# Reviewing a minibinder for the cAMP regulatory protein

A tryptophan on a short helix near the N-terminus marks this site on the cAMP regulatory protein of Enterobacteriaceae. Around it lie leucines, an isoleucine and several charged side chains. All structures and binding effects described here come from computation, not measurement.

Target sequence: MKNESRPGDWLSVIERVTGDPALYELLKYCPLDILRSWQLKHYPRGSLIFRQGEICDEFHLIVKGEIDVFTTADDGRKYSQARYKKGDMLGELEIFERRQYICSVETVSDAALLVLTREEFIRWLGLDNYFNQKILQAVSDQYYQLSKKAGEDILYSLHQRICLVLWQKYQQIQGNIPLNKQQFK

Starting binder, 68 residues: MSEEEEDELFRELERRYGLLFWIAPRMDPDDLEELERALDRRLPETPSSVRRRFIRRVRAVAEEARRR

A model of the two together, with the target as the first chain:
């Protein structure tokens, strides 16, 4: 599938959101002018959506498929950081100050994403207090997980860190603790 | 087309586009006209009677909200 969607095809966005309770809960207070601005983009499996180091000018919301989030070392080695799926956001940390993307992302299945420019995203935050609180919660949770990881790295040996990461991954599989997207590898 | 068939097609539109009823209180008359054009473009195979009925329902929700 070519990565194209026409601007202003907001009825397709409405239809997709209507059919998905998780997306509905996130977007139900989105202003009509912002809903008209969403671009629905389709990516075949194996597509690179953006690259580490590029300036963040867009907000992405995954509405179908799975995406691998990774960094690449100077020598070309890839380090997978997380697997994202429907309901996950991309660019929510980098977009406020136009920072460079921390990670690269590529699809591991056929995927569909809703995309806004930075200006549209900022305008949405100003108009939709419900979504503003959702973003605050998401960023706060990421910071909390990062703070816990930093404390663990200070207090634990390498072997203890490996065991703790494996235990946390086991808990995530059981649904108790989500993997921290920024956890030290 | 029977009345039962039109009712089923109408319920299908409700299932596909129900978010519009949530949005409707924030739509002005120009927004409602654009919605009608957009549905006509997107759903040319849907009978016009069914599309008009759906638009009237959205418009009714919008108008009720303005009275409040």
């Amino acid at each position: 599938m070519k990565n194209e969607s026409r601007p202003g095809d907001w009825l397709s966005v409405i239809e997709r959101v209507t059919g998905d309770p998780a997306l509905y809960e996130l977007l139900k207070y989105c202003p009509l002018d912002i809903l008209r601005s969403w671009q629905l983009k389709h990516y075949p499996r194996g597509s690179l959506i953006f690259r580490q180091g590029e300036i963040c000018d867009e907000f992405h919301l995954i509405v179908k498929g799975e995406i691998d989030v990774f960094t690449t070392a100077d020598d070309g080695r890839k380090y997978s950081q997380a697997r994202y799926k429907k309901g996950d956001m991309l660019g929510e940390l980098e977009i406020f100050e136009r920072r460079q993307y921390i990670c690269s992302v590529e699809t591991v299945s056929d995927a569909a994403l809703l995309v806004l420019t930075r200006e549209e995203f900022i305008r949405w935050l100003g108009l939709d207090n419900y979504f503003n609180q959702k973003i605050l919660q998401a960023v706060s949770d990421q910071y909390y997980q990062l703070s816990k990881k930093a404390g663990e790295d200070i207090l634990y040996s390498l072997h203890q860190r490996i065991c703790l990461v494996l235990w946390q991954k086991y808990q995530q599989i059981q649904g108790n603790i989500p993997l921290n997207k920024q956890q030290f590898k | 087309m029977s009345e039962e068939e039109e009712d089923e097609l109408f319920r299908e539109l409700e299932r596909r586009y129900g978010l519009l009823f949530w949005i409707a209180p924030r739509m002005d008359p120009d927004d409602l006209e654009e919605l009608e054009r957009a549905l006509d473009r997107r759903l040319p195979e849907t009978p016009s009677s069914v599309r008009r009925r759906f638009i009237r329902r959205v418009r009714a929700v919008a108008e009720e909200a303005r009275r409040r």

The tryptophan is target W10. At the start, the binder's first helix lies against target L11, I14, E15 and the stretch from Y24 to L35, while its second covers target W10 and L11. Each candidate is made from, and compared with, the best design so far, the incumbent.

## Y17N + M27Y

This pair is predicted to impair binding severely, and the incumbent stays. Binder Y17, in the first helix, rests on target L11 and E15, and loop residue M27 touches target L32. The candidate has no reliable placement, so neither replacement can be singled out.

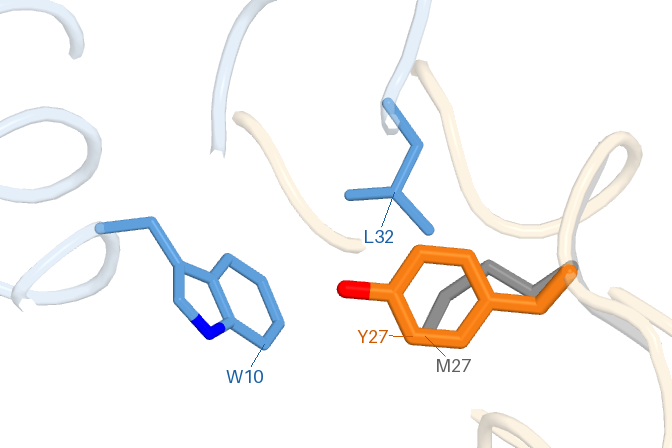
M27Y laid onto the earlier pose near target W10 and L32, with the old side chain gray, the new one orange and target residues blue. Here and below, any dashes link polar atoms that lie close in one sampled model; the text goes by what most predictions agree on, which may be fewer bonds.

## R26Q + A38L

Predicted binding improves, making this candidate the incumbent. In the binder's first helix, R26 hydrogen-bonds to the backbone of target K28 and Y29, whereas Q26 bonds to that of L32. In the second, L38 extends alanine's contact with target L11 to W10, plausibly burying more nonpolar surface. Binder E34 also gains a hydrogen bond to target W10. Either replacement could account for the gain.

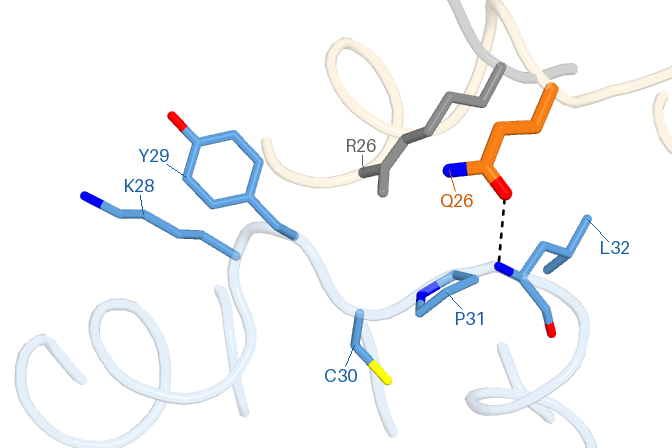
R26Q beside target K28 through L32.

## Q26I + L39D

A steep drop in predicted binding follows, and both replacements are discarded. No dependable pose emerges. Isoleucine cannot make glutamine's side-chain hydrogen bond to target L32, and aspartate puts a charge where binder L39 meets target L11; either might be costly.

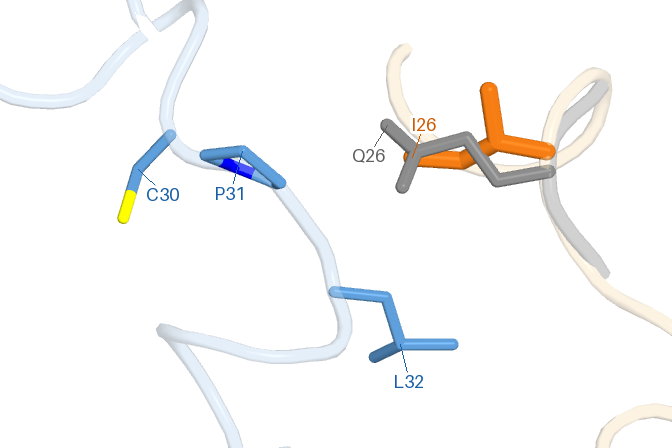
Q26I laid onto the earlier pose near target C30, P31 and L32.

## E34D + L38Y

Predicted binding is about level, so the incumbent holds. The shorter D34, in the binder's second helix, gives up glutamate's hydrogen bond to target W10 and salt bridge to R36. Y38 leaves target W10 but keeps L11, touches S12 and hydrogen-bonds to E15. The gains may offset the losses.

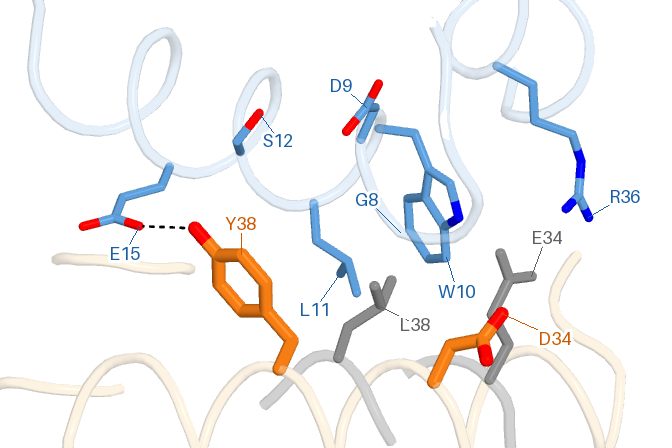
L38Y and E34D among target W10, L11, S12, E15 and R36.

## Q26W + L35F

These replacements are predicted to impair binding greatly and are dropped. Binder Q26 bonds to the backbone of target L32, and binder L35 sits against target W10 and L11. Larger rings may crowd either spot, but the candidate's pose is too uncertain to tell.

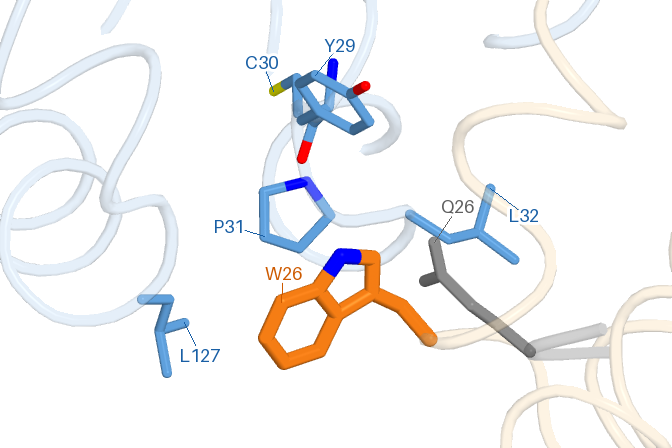
Q26W near target Y29 through L32 and L127.

## L38I

This lone replacement is predicted to impair binding sharply, and leucine stays. Binder L38 lies against target W10 and L11, while the isoleucine candidate cannot be placed with confidence. Branching close to the backbone may suit this helical position poorly, though no contacts confirm that.

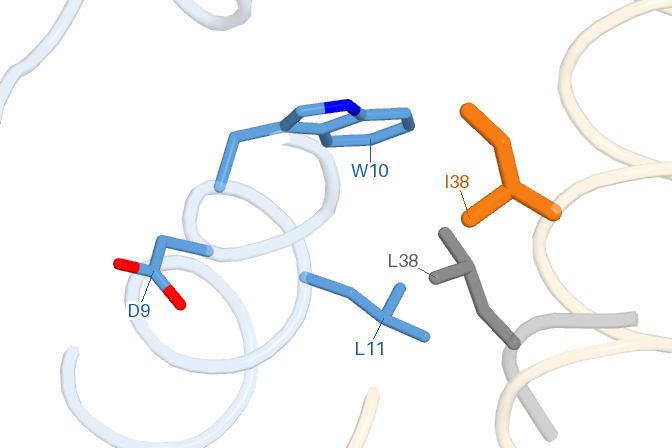
L38I beside target D9, W10 and L11.

## W22N

Asparagine is predicted to improve binding, and the candidate takes over as incumbent. Binder W22, in the first helix, hydrogen-bonds to target Y24 and leans on Y29. N22 keeps the Y24 bond and adds one to the backbone of target K28, while binder Q26 gains contact with target P31. A compact amide seems to serve these polar partners better than a bulky ring.

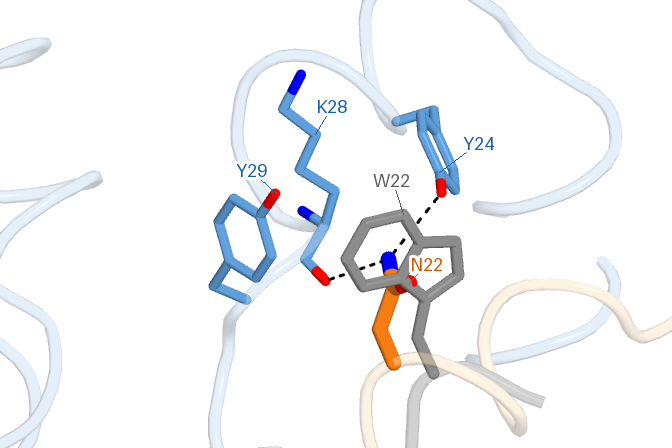
W22N with target Y24, K28 and Y29.

## R42Y

Little changes in predicted binding, and arginine is retained. Binder R42, in the second helix, forms salt bridges with target D9 and E15 and touches L11 and S12. Tyrosine hydrogen-bonds to D9 and keeps the L11 contact, suggesting that this position can do without a charge.

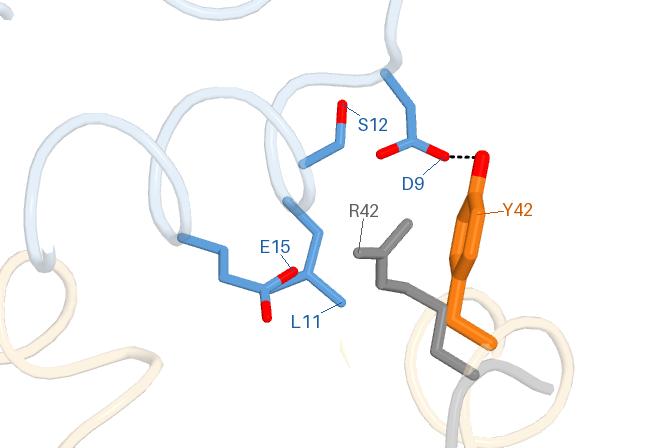
R42Y with target D9, L11, S12 and E15.

## R16K + L20F

The pair is predicted to impair binding badly and is set aside. In the binder's first helix, K16 keeps arginine's charge but loses its salt bridge to target E15, leaving a backbone hydrogen bond to T18. F20 adds target L11 to leucine's contacts with W10 and I14, yet binder I23 and L35 lose nonpolar contacts. The missing bridge or the extra bulk could be responsible.

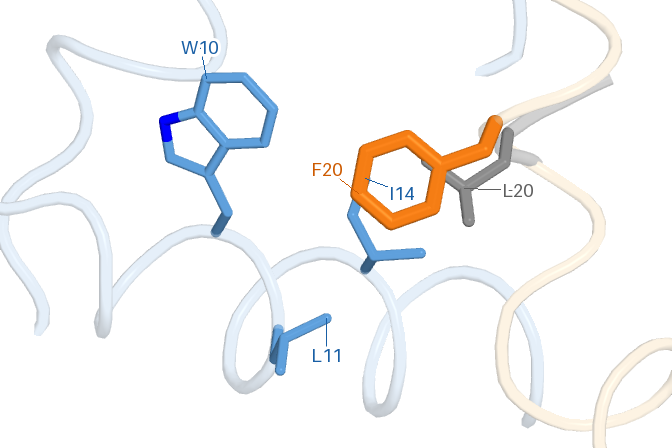
L20F against target W10, L11 and I14.

## R16G + E34Q

Predicted binding falls far below the incumbent's, so neither replacement is kept. G16 only grazes the target, with no side chain to pair with E15, and glycine tends to destabilize helices. Q34 loses the hydrogen bond to target W10 and trades the R36 salt bridge for a hydrogen bond. Their separate costs are unknown.

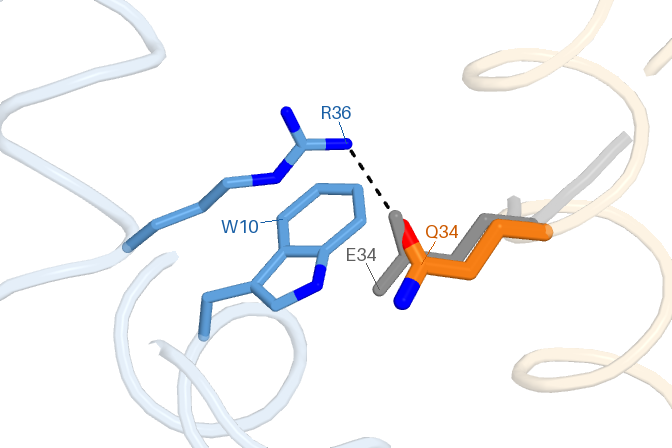
E34Q with target W10 and R36.

## R16F

Phenylalanine is predicted to impair binding, and arginine remains. The ring touches target E15 and T18 but cannot form a salt bridge. Binder L19 also loses its hold on target V17 and T18, and binder N22 its bond to target Y24. The R16 bridge may therefore help seat the first helix.

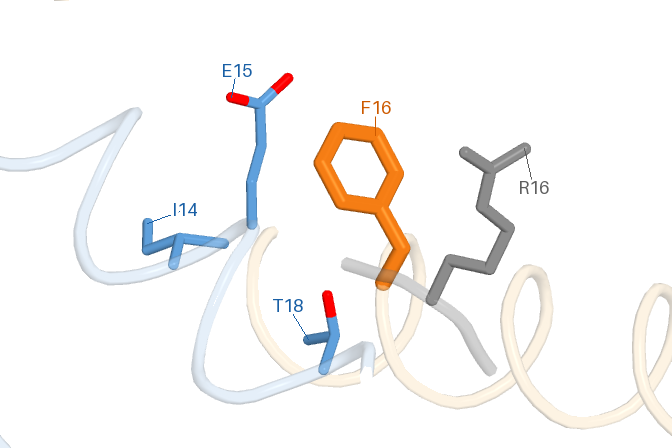
R16F near target I14, E15 and T18, with the old binder laid onto the new pose.

## Y17F + L38D

The prediction is essentially unchanged, as is the incumbent. F17 preserves tyrosine's contacts with target L11, I14 and E15, suggesting that the ring matters more than the hydroxyl. D38 still touches target L11 and hydrogen-bonds to W10, while binder E34 lets go of that tryptophan. One acid appears to stand in for the other.

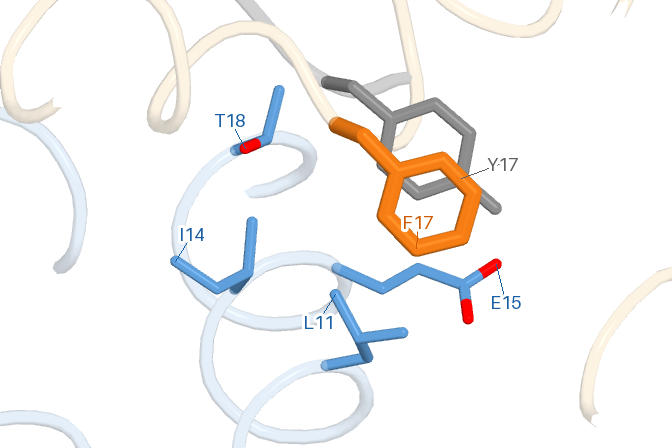
Y17F beside target L11, I14, E15 and T18.

## Y17R + L39K

This candidate is predicted to impair binding drastically and goes no further. Binder Y17 and L39 both cover target L11, and after replacement no trustworthy pose is found. Charged groups probably suit that nonpolar surface poorly, although neither is tested alone.

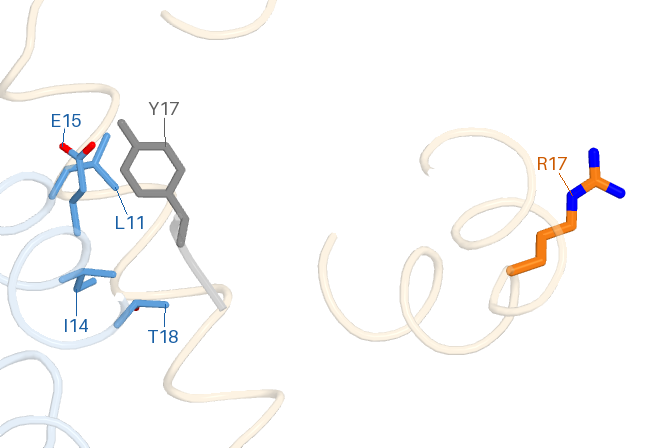
Y17R laid onto the earlier pose near target L11, I14, E15 and T18.

## M27F

Predicted binding hardly moves, and methionine stays. In the binder's loop, M27 only brushes target W10 and L32, while F27 settles against L32. Binder I23 meanwhile leaves target L32 and L35, and binder L20 leaves target W10, so the ring seems merely to redistribute contacts.

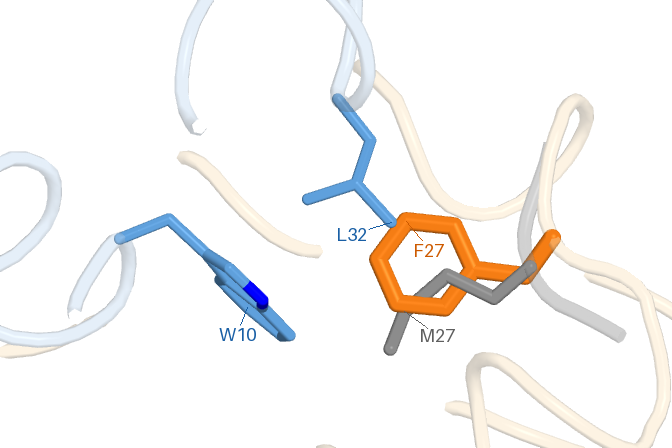
M27F near target W10 and L32.

## D31L + L38W

Together these are predicted to impair binding, leaving the incumbent in place. L31, in the binder's second helix, adds contact with target W10 but forfeits aspartate's salt bridge to R36. W38 touches target G8 and L11 but not W10, and binder E34 loses its hydrogen bond to that tryptophan. The added nonpolar bulk apparently fails to repay the lost polar bonds.

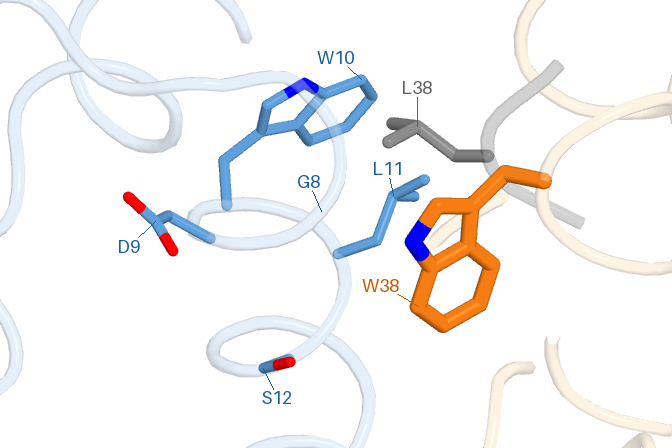
L38W beside target G8 through S12.

## I23A + L38D

This combination is predicted to improve binding and becomes the incumbent. In the binder's first helix, A23 retreats from isoleucine's contacts with target L32 and L35, while binder Q26 and M27 close onto target L32. D38 again takes over the hydrogen bond to target W10 from binder E34, and binder Y17 gains one to target E15. Since L38D alongside Y17F makes little difference, alanine may help by letting its neighbors settle, but neither replacement is isolated.

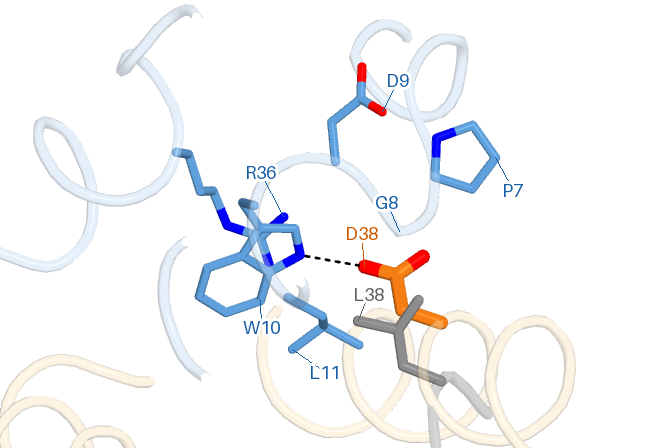
L38D among target P7 through L11 and R36.

## What this target wants from a binder

The best design carries W22N, I23A, R26Q and A38D, the last by way of leucine. It is predicted to bind far better than the start, with a confidently modelled interface.

Final sequence: MSEEEEDELFRELERRYGLLFNAAPQMDPDDLEELERDLDRRLPETPSSVRRRFIRRVRAVAEEARRR

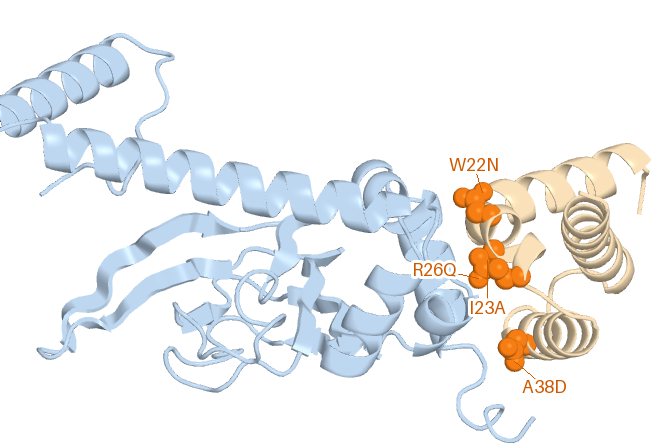
The final complex, target pale blue and binder pale orange, with side chains that differ from the start as orange spheres.

The predictions favor nonpolar cover for target W10, L11 and I14, supplied by a ring at binder position 17 and leucines at 19, 20, 35 and 39. Around that patch they favor specific polar partners: binder R16 for target E15, N22 for target Y24 and the K28 backbone, and Q26 for the backbone of target L32. An acid at binder 34 or 38 can hydrogen-bond to target W10, and one at 31 or 34 can pair with target R36. Alanine at binder 23 works in combination with D38, while positions 27 and 42 tolerate an aromatic ring.

The clearest things to avoid are isoleucine at binder 38 and phenylalanine at 16, each unfavorable alone. The predictions also discourage other replacements of R16, charges at 39, asparagine or arginine at 17, nonpolar side chains at 26 and larger ones at 20 or 35, though all of those warnings rest on paired replacements.